# Reading a nanobody's interface with a STAS domain protein

The starting design is a 117-residue nanobody set against the helices and neighbouring loops of its target, a STAS domain-containing protein from Bacillaceae.

Target sequence: MAQFQTDNKHKAFIITLGGFAATEKASTFVDDLKKEVSKINVKNYSLIVDSSDLRTFKPEILPVLEKSYALYMSLGFKKILMITPKRVTPRLQLKRIAKKVNFTGEFINSLQAGLELSR

Starting nanobody: DVQLVESGGGVVQPGGSLRLSCVASGYSVSDYLTGWYRQAPGKEREKVAHISINGRKYYADSAKGRFTISRDESKNTVYLQMNSLRPEDTAAYYCRAFDIDDFAFYWGQGTLVTVSS

Predicted complex (target, then binder):
């Protein structure tokens, strides 16, 4: 579902989210993320979350989104950058919940923009 | 079980200072995202500051330059030093932790801060 990449040239750690936000197991995602993040010194890296292909969240999954924002803020990356969903409804859902939880990341429009901001 | 207990609230005049403490039990404060939140009567709860597990700090605009979040691992405590207090800082202040492994939030019960002449 989620894919992880490290771009050492730009000092960016990239999470690519699948099209459906209703993944069954947050624990698998967290375990995989912790494993990949342990390979870098996060203080020197930006986190880029590519949510461009996300589809509409079911209401019962929205608490998972709130906790996902807390997870991103927990790790202590230099910068957190969210690539906005292409689809209108999930884009509005992401931004509404980000405001609700005082998410400290910045919304951006493309991976290239995120790589430029991560230098 | 994770528990967070806030203390250090009280009544202070404008321009004064207070130091809030959030003592954690059940887990180490270095394993959590810990934040301070406040809620004035009739208003929504808002984030004031947080400290990430690796020590990186965030401050809301209303807190920058006046408040400092810090952590003492030997006392398992997160602090909020509040300087240059204003009447609009009057609120109940809450500590919150996010546990990555539990994928869950934990709240303290709050400590009251009143800034008035």
């Amino acid at each position: 579902m989620a894919q992880f990449q490290t771009d050492n040239k730009h000092k960016a750690f990239i999470i690519t989210l699948g099209g459906f936000a209703a993944t069954e197991k947050a624990s698998t995602f967290v375990d995989d993320l912790k494993k990949e993040v342990s390979k870098i010194n996060v203080k020197n890296y930006s986190l880029i979350v590519d949510s461009s292909d996300l589809r509409t969240f079911k209401p019962e999954i929205l608490p998972v989104l709130e906790k996902s924002y807390a997870l991103y803020m927990s790790l202590g990356f230099k910068k957190i950058l969210m690539i906005t969903p292409k689809r209108v409804t999930p884009r509005l859902q992401l931004k509404r919940i980000a405001k609700k939880v005082n998410f400290t990341g910045e919304f951006i429009n493309s991976l290239q923009a995120g790589l430029e901001l991560s230098r | 079980d994770v528990q967070l207990v806030e203390s250090g609230g009280g009544v202070v005049q404008p321009g004064g200072s207070l130091r809030l403490s959030c003592v954690a039990s059940g887990y180490s404060v270095s394993d959590y995202l810990t934040g301070w939140y406040r809620q004035a009567p009739g208003k929504e709860r808002e984030k004031v500051a947080h400290i990430s597990i690796n020590g990186r700090k965030y401050y809301a605009d209303s807190a920058k330059g006046r408040f400092t979040i810090s952590r003492d691992e030997s006392k398992n405590t997160v602090y909020l030093q509040m300087n240059s207090l204003r009447p609009e800082d009057t609120a109940a202040y809450y500590c919150r932790a996010f546990d990555i492994d539990d994928f869950a939030f934990y709240w303290g019960q709050g400590t009251l801060v009143t800034v008035s002449s």

Residues are numbered sequentially along each chain, not by an antibody scheme. Every structure and outcome here comes from computational prediction, and none from a bench measurement.

The nanobody's CDR3 loop lays Phe98, Ile100, Phe103 and Phe105 against the target's helices, around Lys67, Ala70 and Leu71, while its Asp101 forms a salt bridge with target Lys34. Leu33 of CDR1 rests on target Met73 and Ser74. CDR2 hydrogen-bonds to the target backbone at Lys43 and from Met73 to Phe77, and framework Lys47 meets target Asn102.

All mutations are in the nanobody. Each mutant is built from and compared with the current lead, the best design so far.

## CDR2 and the helical face

What do I53L and Y58F, both in CDR2, do to the starting design?

Predicted binding is essentially unchanged, so the starting design remains the lead. Leu53 keeps the hydrogen bond to target Ser74, which joins backbone to backbone, and adds some packing there. Phe58 rests on target Thr104 as the tyrosine did, suggesting that the hydroxyl contributes little.

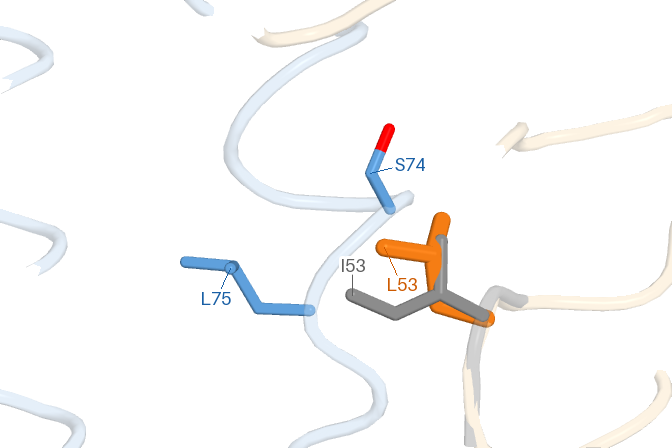
I53L beside target Ser74 and Leu75, with the old side chain gray, the new one orange and the target's residues blue. Dashes in these pictures mark polar contacts in a single prediction; the description keeps to bonds found in a majority of the models.

How does the design fare with F98L and F103Q in CDR3?

Predicted affinity falls sharply, and the mutant cannot be placed reliably on the target. Phe98 covered target Lys67, Ala70 and Leu71, while Phe103 stretched from Ala26 and Val30 across to Leu71. A smaller leucine and a polar glutamine probably leave this largely nonpolar surface poorly covered.

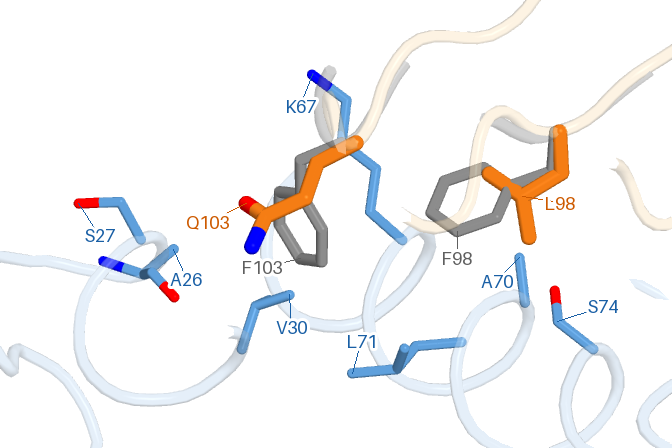
F103Q and F98L overlaid on the earlier pose, near target Ala26, Val30, Lys67, Ala70 and Leu71.

What about N54G in CDR2 with F103L in CDR3?

This mutant is predicted to bind much worse. Gly54 loses the asparagine's hydrogen bonds with target Lys43, Leu75 and Gly76. Leu103 keeps a backbone hydrogen bond to target Lys67, but of the ring's broad packing only Val30 remains. Binder Lys47, Ser52 and Arg56 also lose hydrogen bonds, so the interface appears to loosen widely.

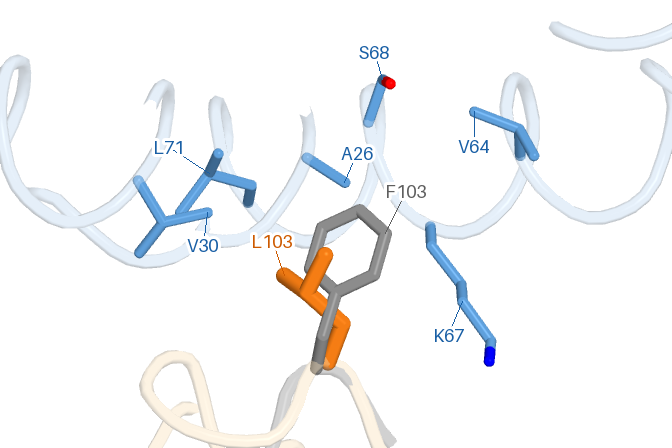
F103L among target Ala26, Val30, Val64, Lys67, Ser68 and Leu71.

How do L33M in CDR1 and F105L in CDR3 compare with the current lead?

They come out behind in the prediction. Met33 adds target Ala70 to the leucine's contacts with Met73 and Ser74. Leu105, however, only grazes the Glu66, Lys67 and Ala70 patch that the ring covered, and binder Phe103 loses its backbone bond to Lys67. The shrunken contact at 105 is the likelier cause, though neither mutation is tested alone.

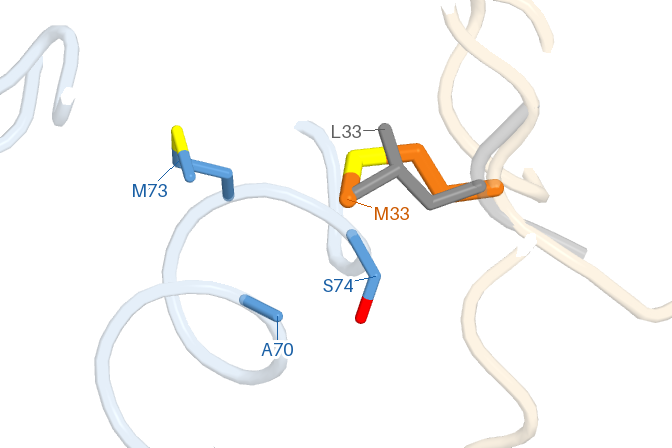
L33M next to target Ala70, Met73 and Ser74.

What follows from Y32L in CDR1 and A104E in CDR3?

Predicted binding is stronger, and this mutant becomes the current lead. Neither original residue had a lasting contact with the target. Leu32 still has none, but Glu104 forms a salt bridge with target Lys67, while binder Phe103 gives up contact with Ser68. The new charge pair is a plausible source of the gain, although Leu32 could contribute indirectly.

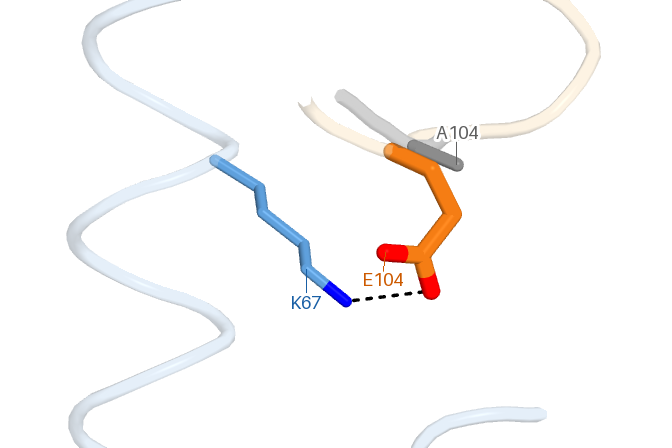
A104E with target Lys67.

## Side chains across the three loops

With Leu32 and Glu104 in place, what do Y58I in CDR2 and F105H in CDR3 do?

Predicted binding is far weaker, with no dependable placement of the nanobody. Tyr58 lay against target Thr104, and Phe105 against Glu66, Lys67 and Ala70. Isoleucine lacks the flat ring, and histidine is smaller and more polar than phenylalanine, so either could weaken the packing.

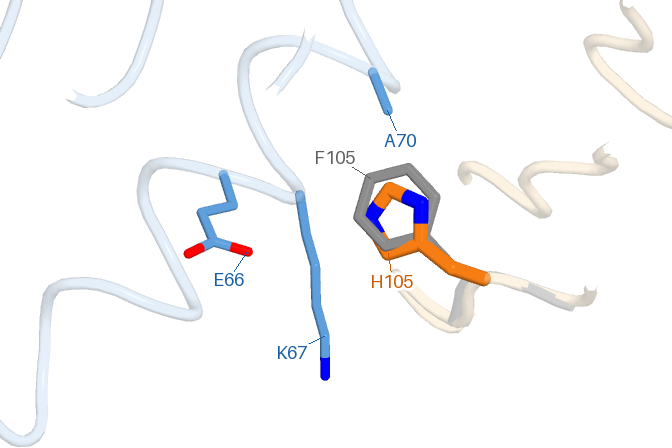
F105H overlaid on the earlier pose, beside target Glu66, Lys67 and Ala70.

Where does the combination of L33F, F98L and F105V land?

It falls well behind in the prediction, and its position on the target is uncertain. In the lead, all three binder residues touch target Ala70. A bigger side chain at 33 evidently does not make up for smaller ones at 98 and 105, perhaps because shape matters as well as hydrophobicity.

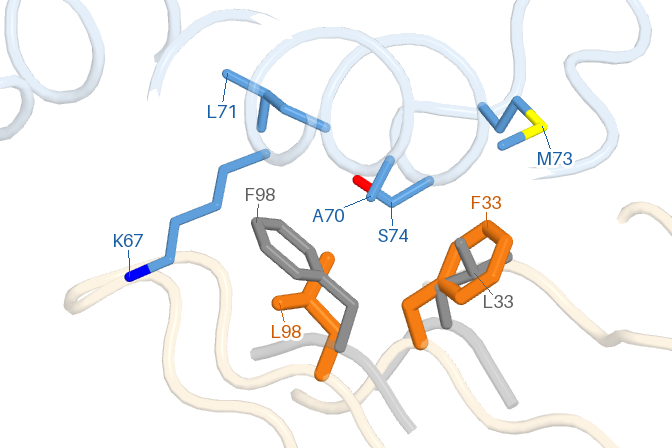
F98L and L33F near target Lys67, Ala70, Leu71, Met73 and Ser74.

What happens with S52W and R56M in CDR2, plus F103H?

The set is expected to hurt badly, and no trustworthy complex emerges. Ser52 hydrogen-bonded to the backbone of target Met73, where tryptophan may not fit. Methionine cannot reproduce the arginine's bonds to the backbone of target Lys43, Gly76 and Phe77, and histidine brings polarity toward Ala26 and Val30. Any of these could be responsible.

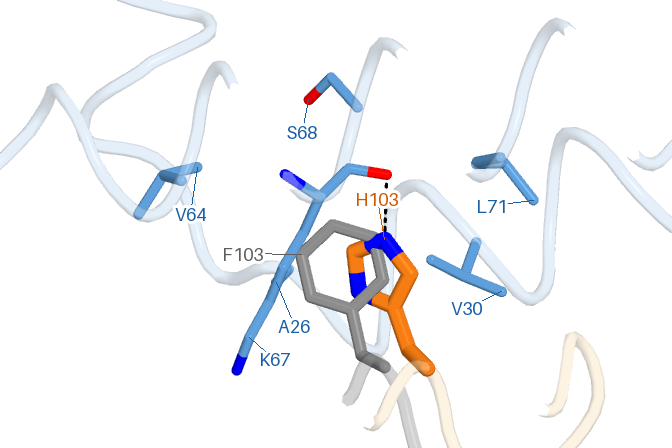
F103H among target Ala26, Val30, Val64, Lys67, Ser68 and Leu71.

What is the effect of I100M and D102L, both in CDR3?

Predicted affinity rises, and both mutations join the current lead. Ile100 touched target Lys34, Leu71 and Ser74. Met100 keeps Lys34 and Leu71 and trades Ser74 for Leu75, as does binder Ile53. Position 102 makes no persistent contact before or after. The longer, flexible methionine may suit the target's leucines, but removing the aspartate's charge could also matter.

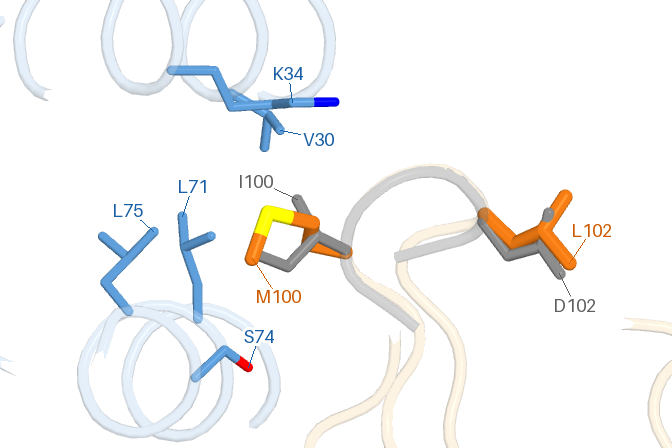
I100M and D102L near target Val30, Lys34, Leu71, Ser74 and Leu75.

## Around the target's Met73 and Gly76

How does the current lead respond to S28A in CDR1 and S52A in CDR2?

Predicted affinity holds about level, and neither mutation is kept. Position 28 has no regular target partner either way. Ala52 loses the serine's hydrogen bond to target Met73 and only brushes the nearby residues, which suggests that this bond is dispensable.

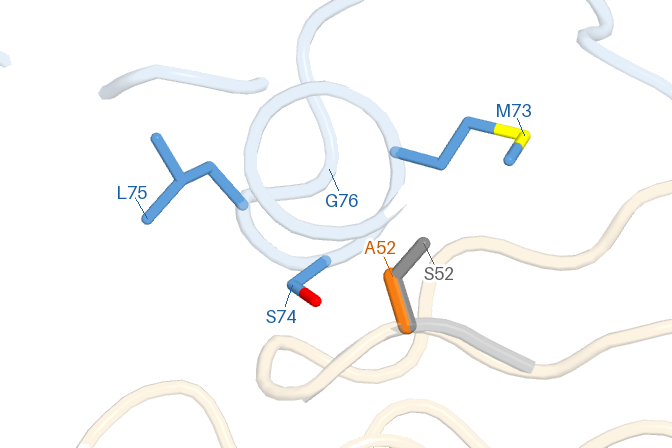
S52A beside target Met73, Ser74, Leu75 and Gly76.

What comes of N54G together with F98W and F105I?

The mutant is predicted to bind far worse and finds no convincing position. Glycine removes the side chain that bonded to the backbone of target Leu75 and Gly76. Tryptophan may crowd target Ala70 and Leu71, while isoleucine may cover Glu66 and Lys67 less well than a ring. Their separate effects are unknown.

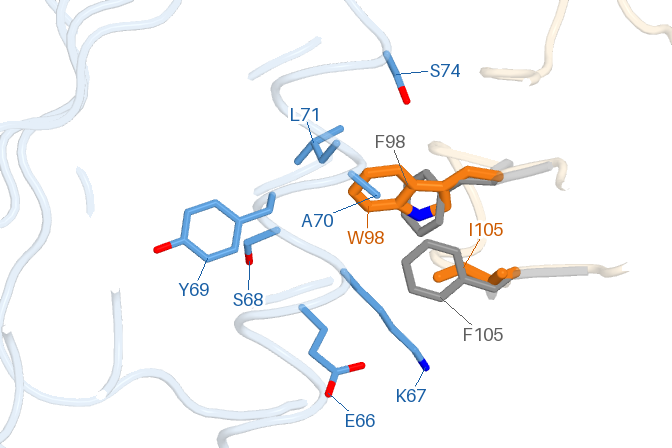
F98W and F105I overlaid on the earlier pose, along the target helix from Glu66 to Ser74.

And N54Y paired with F103D?

Predicted binding weakens greatly, leaving the arrangement of the complex in doubt. Tyrosine is unlikely to reproduce the compact asparagine's hydrogen bonds beside target Gly76. Aspartate puts a charge where a ring met target Ala26 and Val30, probably a costly exchange even with Lys67 nearby.

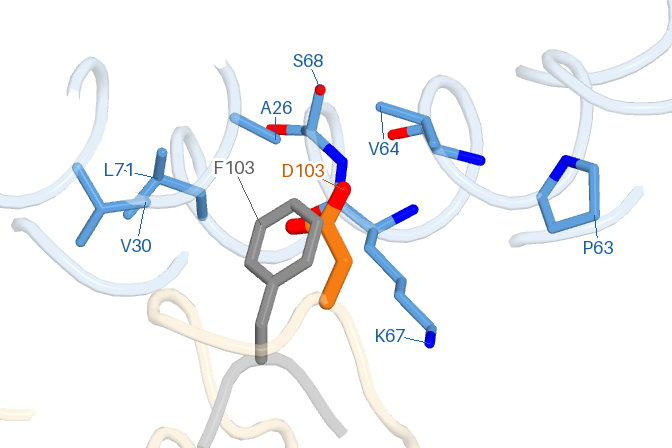
F103D overlaid on the earlier pose, near target Ala26, Val30, Val64, Lys67 and Leu71.

How do L33H in CDR1 and Y58T in CDR2 turn out?

Predicted affinity drops steeply. His33 keeps target Met73 and Ser74 but loses Ala70, and Thr58 scarcely reaches target Thr104. Binder His50 and Ser52 lose their contacts with Met73, and binder Lys47 loses its bond to the backbone of target Asn102. The two original side chains may help seat this whole side of the nanobody.

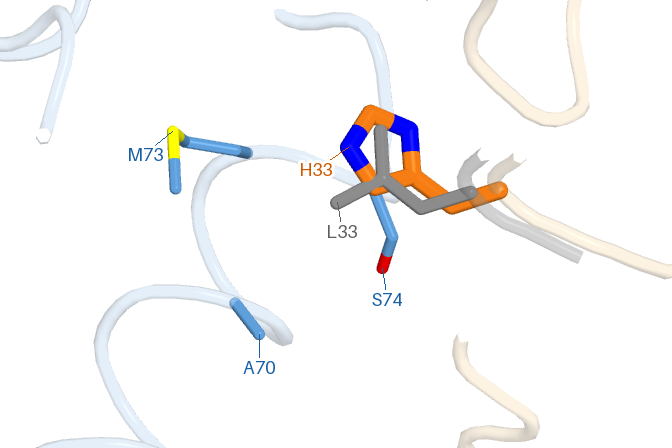
L33H next to target Ala70, Met73 and Ser74.

What does the prediction make of D31E, S52A and D99S, one in each CDR?

This mutant comes out ahead and takes over as the current lead. Positions 31 and 99 have no stable target contact before or after, and Ala52 again gives up the bond to target Met73. Elsewhere, binder Lys47 gains target Thr104, Met100 gains Ser74 and Phe103 gains Val64, while binder Ile53 loses Leu75 and Arg56 loses Phe77. The mutated residues' own contacts do not explain the gain, which may come from a small shift in the loops.

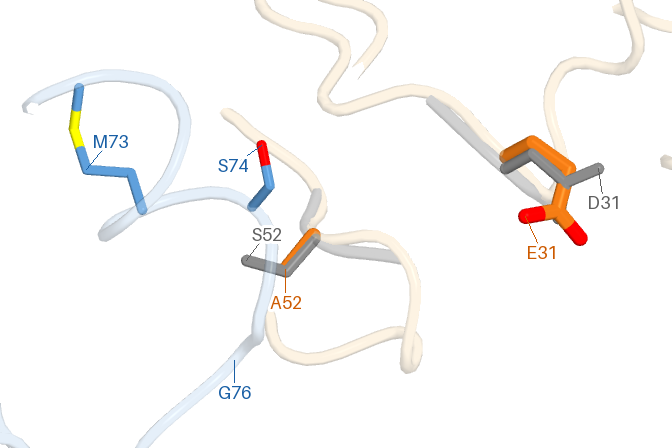
S52A and D31E, shown with target Met73, Ser74 and Gly76.

## Where CDR2 and CDR3 meet the target

Starting from that lead, what do R56D, Y58F and F103P do?

They are expected to hurt severely, and the binding mode becomes unclear. Aspartate cannot donate the hydrogen bonds that Arg56 made to the backbone of target Lys43 and Gly76. Proline removes the ring from target Ala26, Val30 and Val64 and constrains the loop. Y58F, tolerated earlier, is the least likely cause.

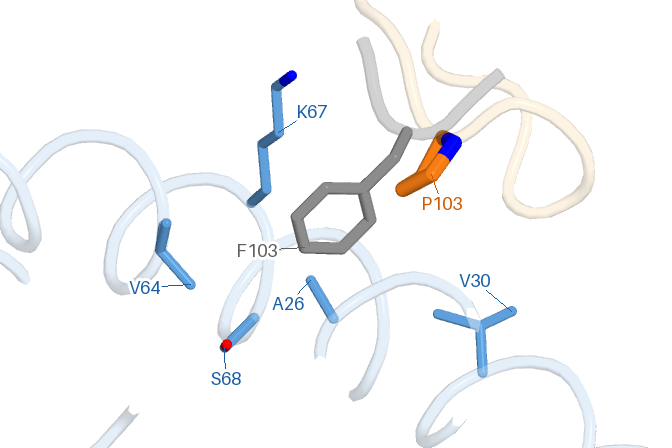
F103P near target Ala26, Val30, Val64, Lys67 and Ser68.

What if F103P is paired with N54F instead?

Predicted binding is again much weaker, without a credible placement. Besides the changes at 103, the mutant has a bulky nonpolar ring where Asn54 bonded to the backbone of target Leu75 and Gly76. Both CDR2 and CDR3 probably lose some of their hold.

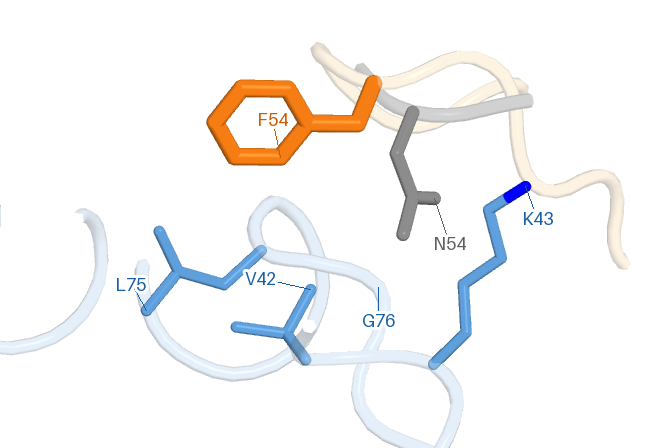
N54F beside target Val42, Lys43, Leu75 and Gly76.

How do A52N in CDR2 and F98V in CDR3 fare?

They finish far behind in the prediction, which cannot settle where the nanobody sits. Valine is probably too short to span target Lys67, Ala70 and Leu71 as Phe98 does. Asparagine may also be too large for the space near target Met73 and Gly76, which alanine only skims.

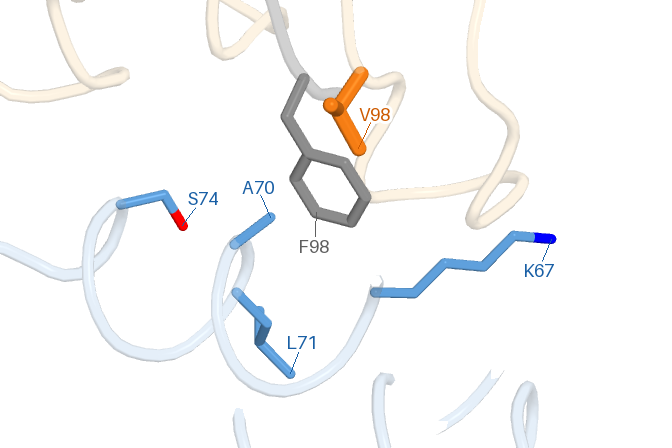
F98V near target Lys67, Ala70, Leu71 and Ser74.

## The whole interface

The best design overall carries D31E, Y32L, S52A, D99S, I100M, D102L and A104E. It is predicted to bind far better than the starting design, and its interface is modelled with confidence.

Final nanobody: DVQLVESGGGVVQPGGSLRLSCVASGYSVSELLTGWYRQAPGKEREKVAHIAINGRKYYADSAKGRFTISRDESKNTVYLQMNSLRPEDTAAYYCRAFSMDLFEFYWGQGTLVTVSS

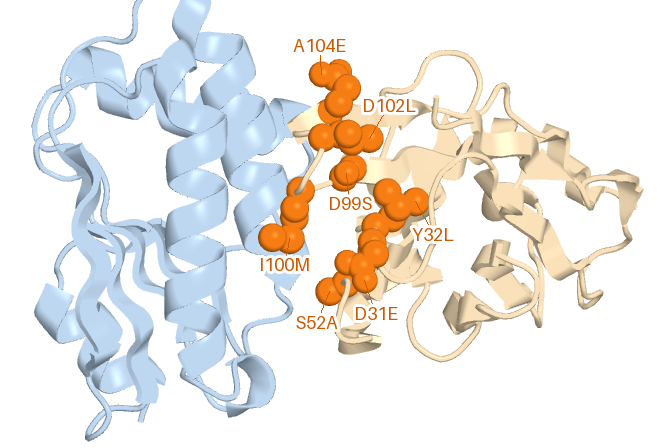
The final complex, with the target pale blue, the nanobody pale orange and the side chains that differ from the start as orange spheres.

What does this target want from a binder? Mutations always came in groups, so each preference is an inference. On the helical face, the predictions favor phenylalanines at binder positions 98, 103 and 105, covering target Ala26, Val30, Val64, Lys67, Ala70 and Leu71. Every mutant that replaced one of them is predicted to bind worse. Around these rings, the predictions favor methionine at 100 against target Leu71 and Leu75, and acidic side chains at 101 and 104 to pair with target Lys34 and Lys67.

Toward the target's loops, they favor the hydrogen-bond donors Asn54 and Arg56 facing the backbone around Gly76, and a small residue at 52. They also favor leucine at 33 against target Met73 and an aromatic ring at 58 against target Thr104, with framework Lys47 staying beside target Asn102.

The changes to avoid, by these predictions, are shrinking, enlarging or adding polarity to the CDR3 rings, removing the CDR2 donors at 54 and 56, and adding bulk at 52.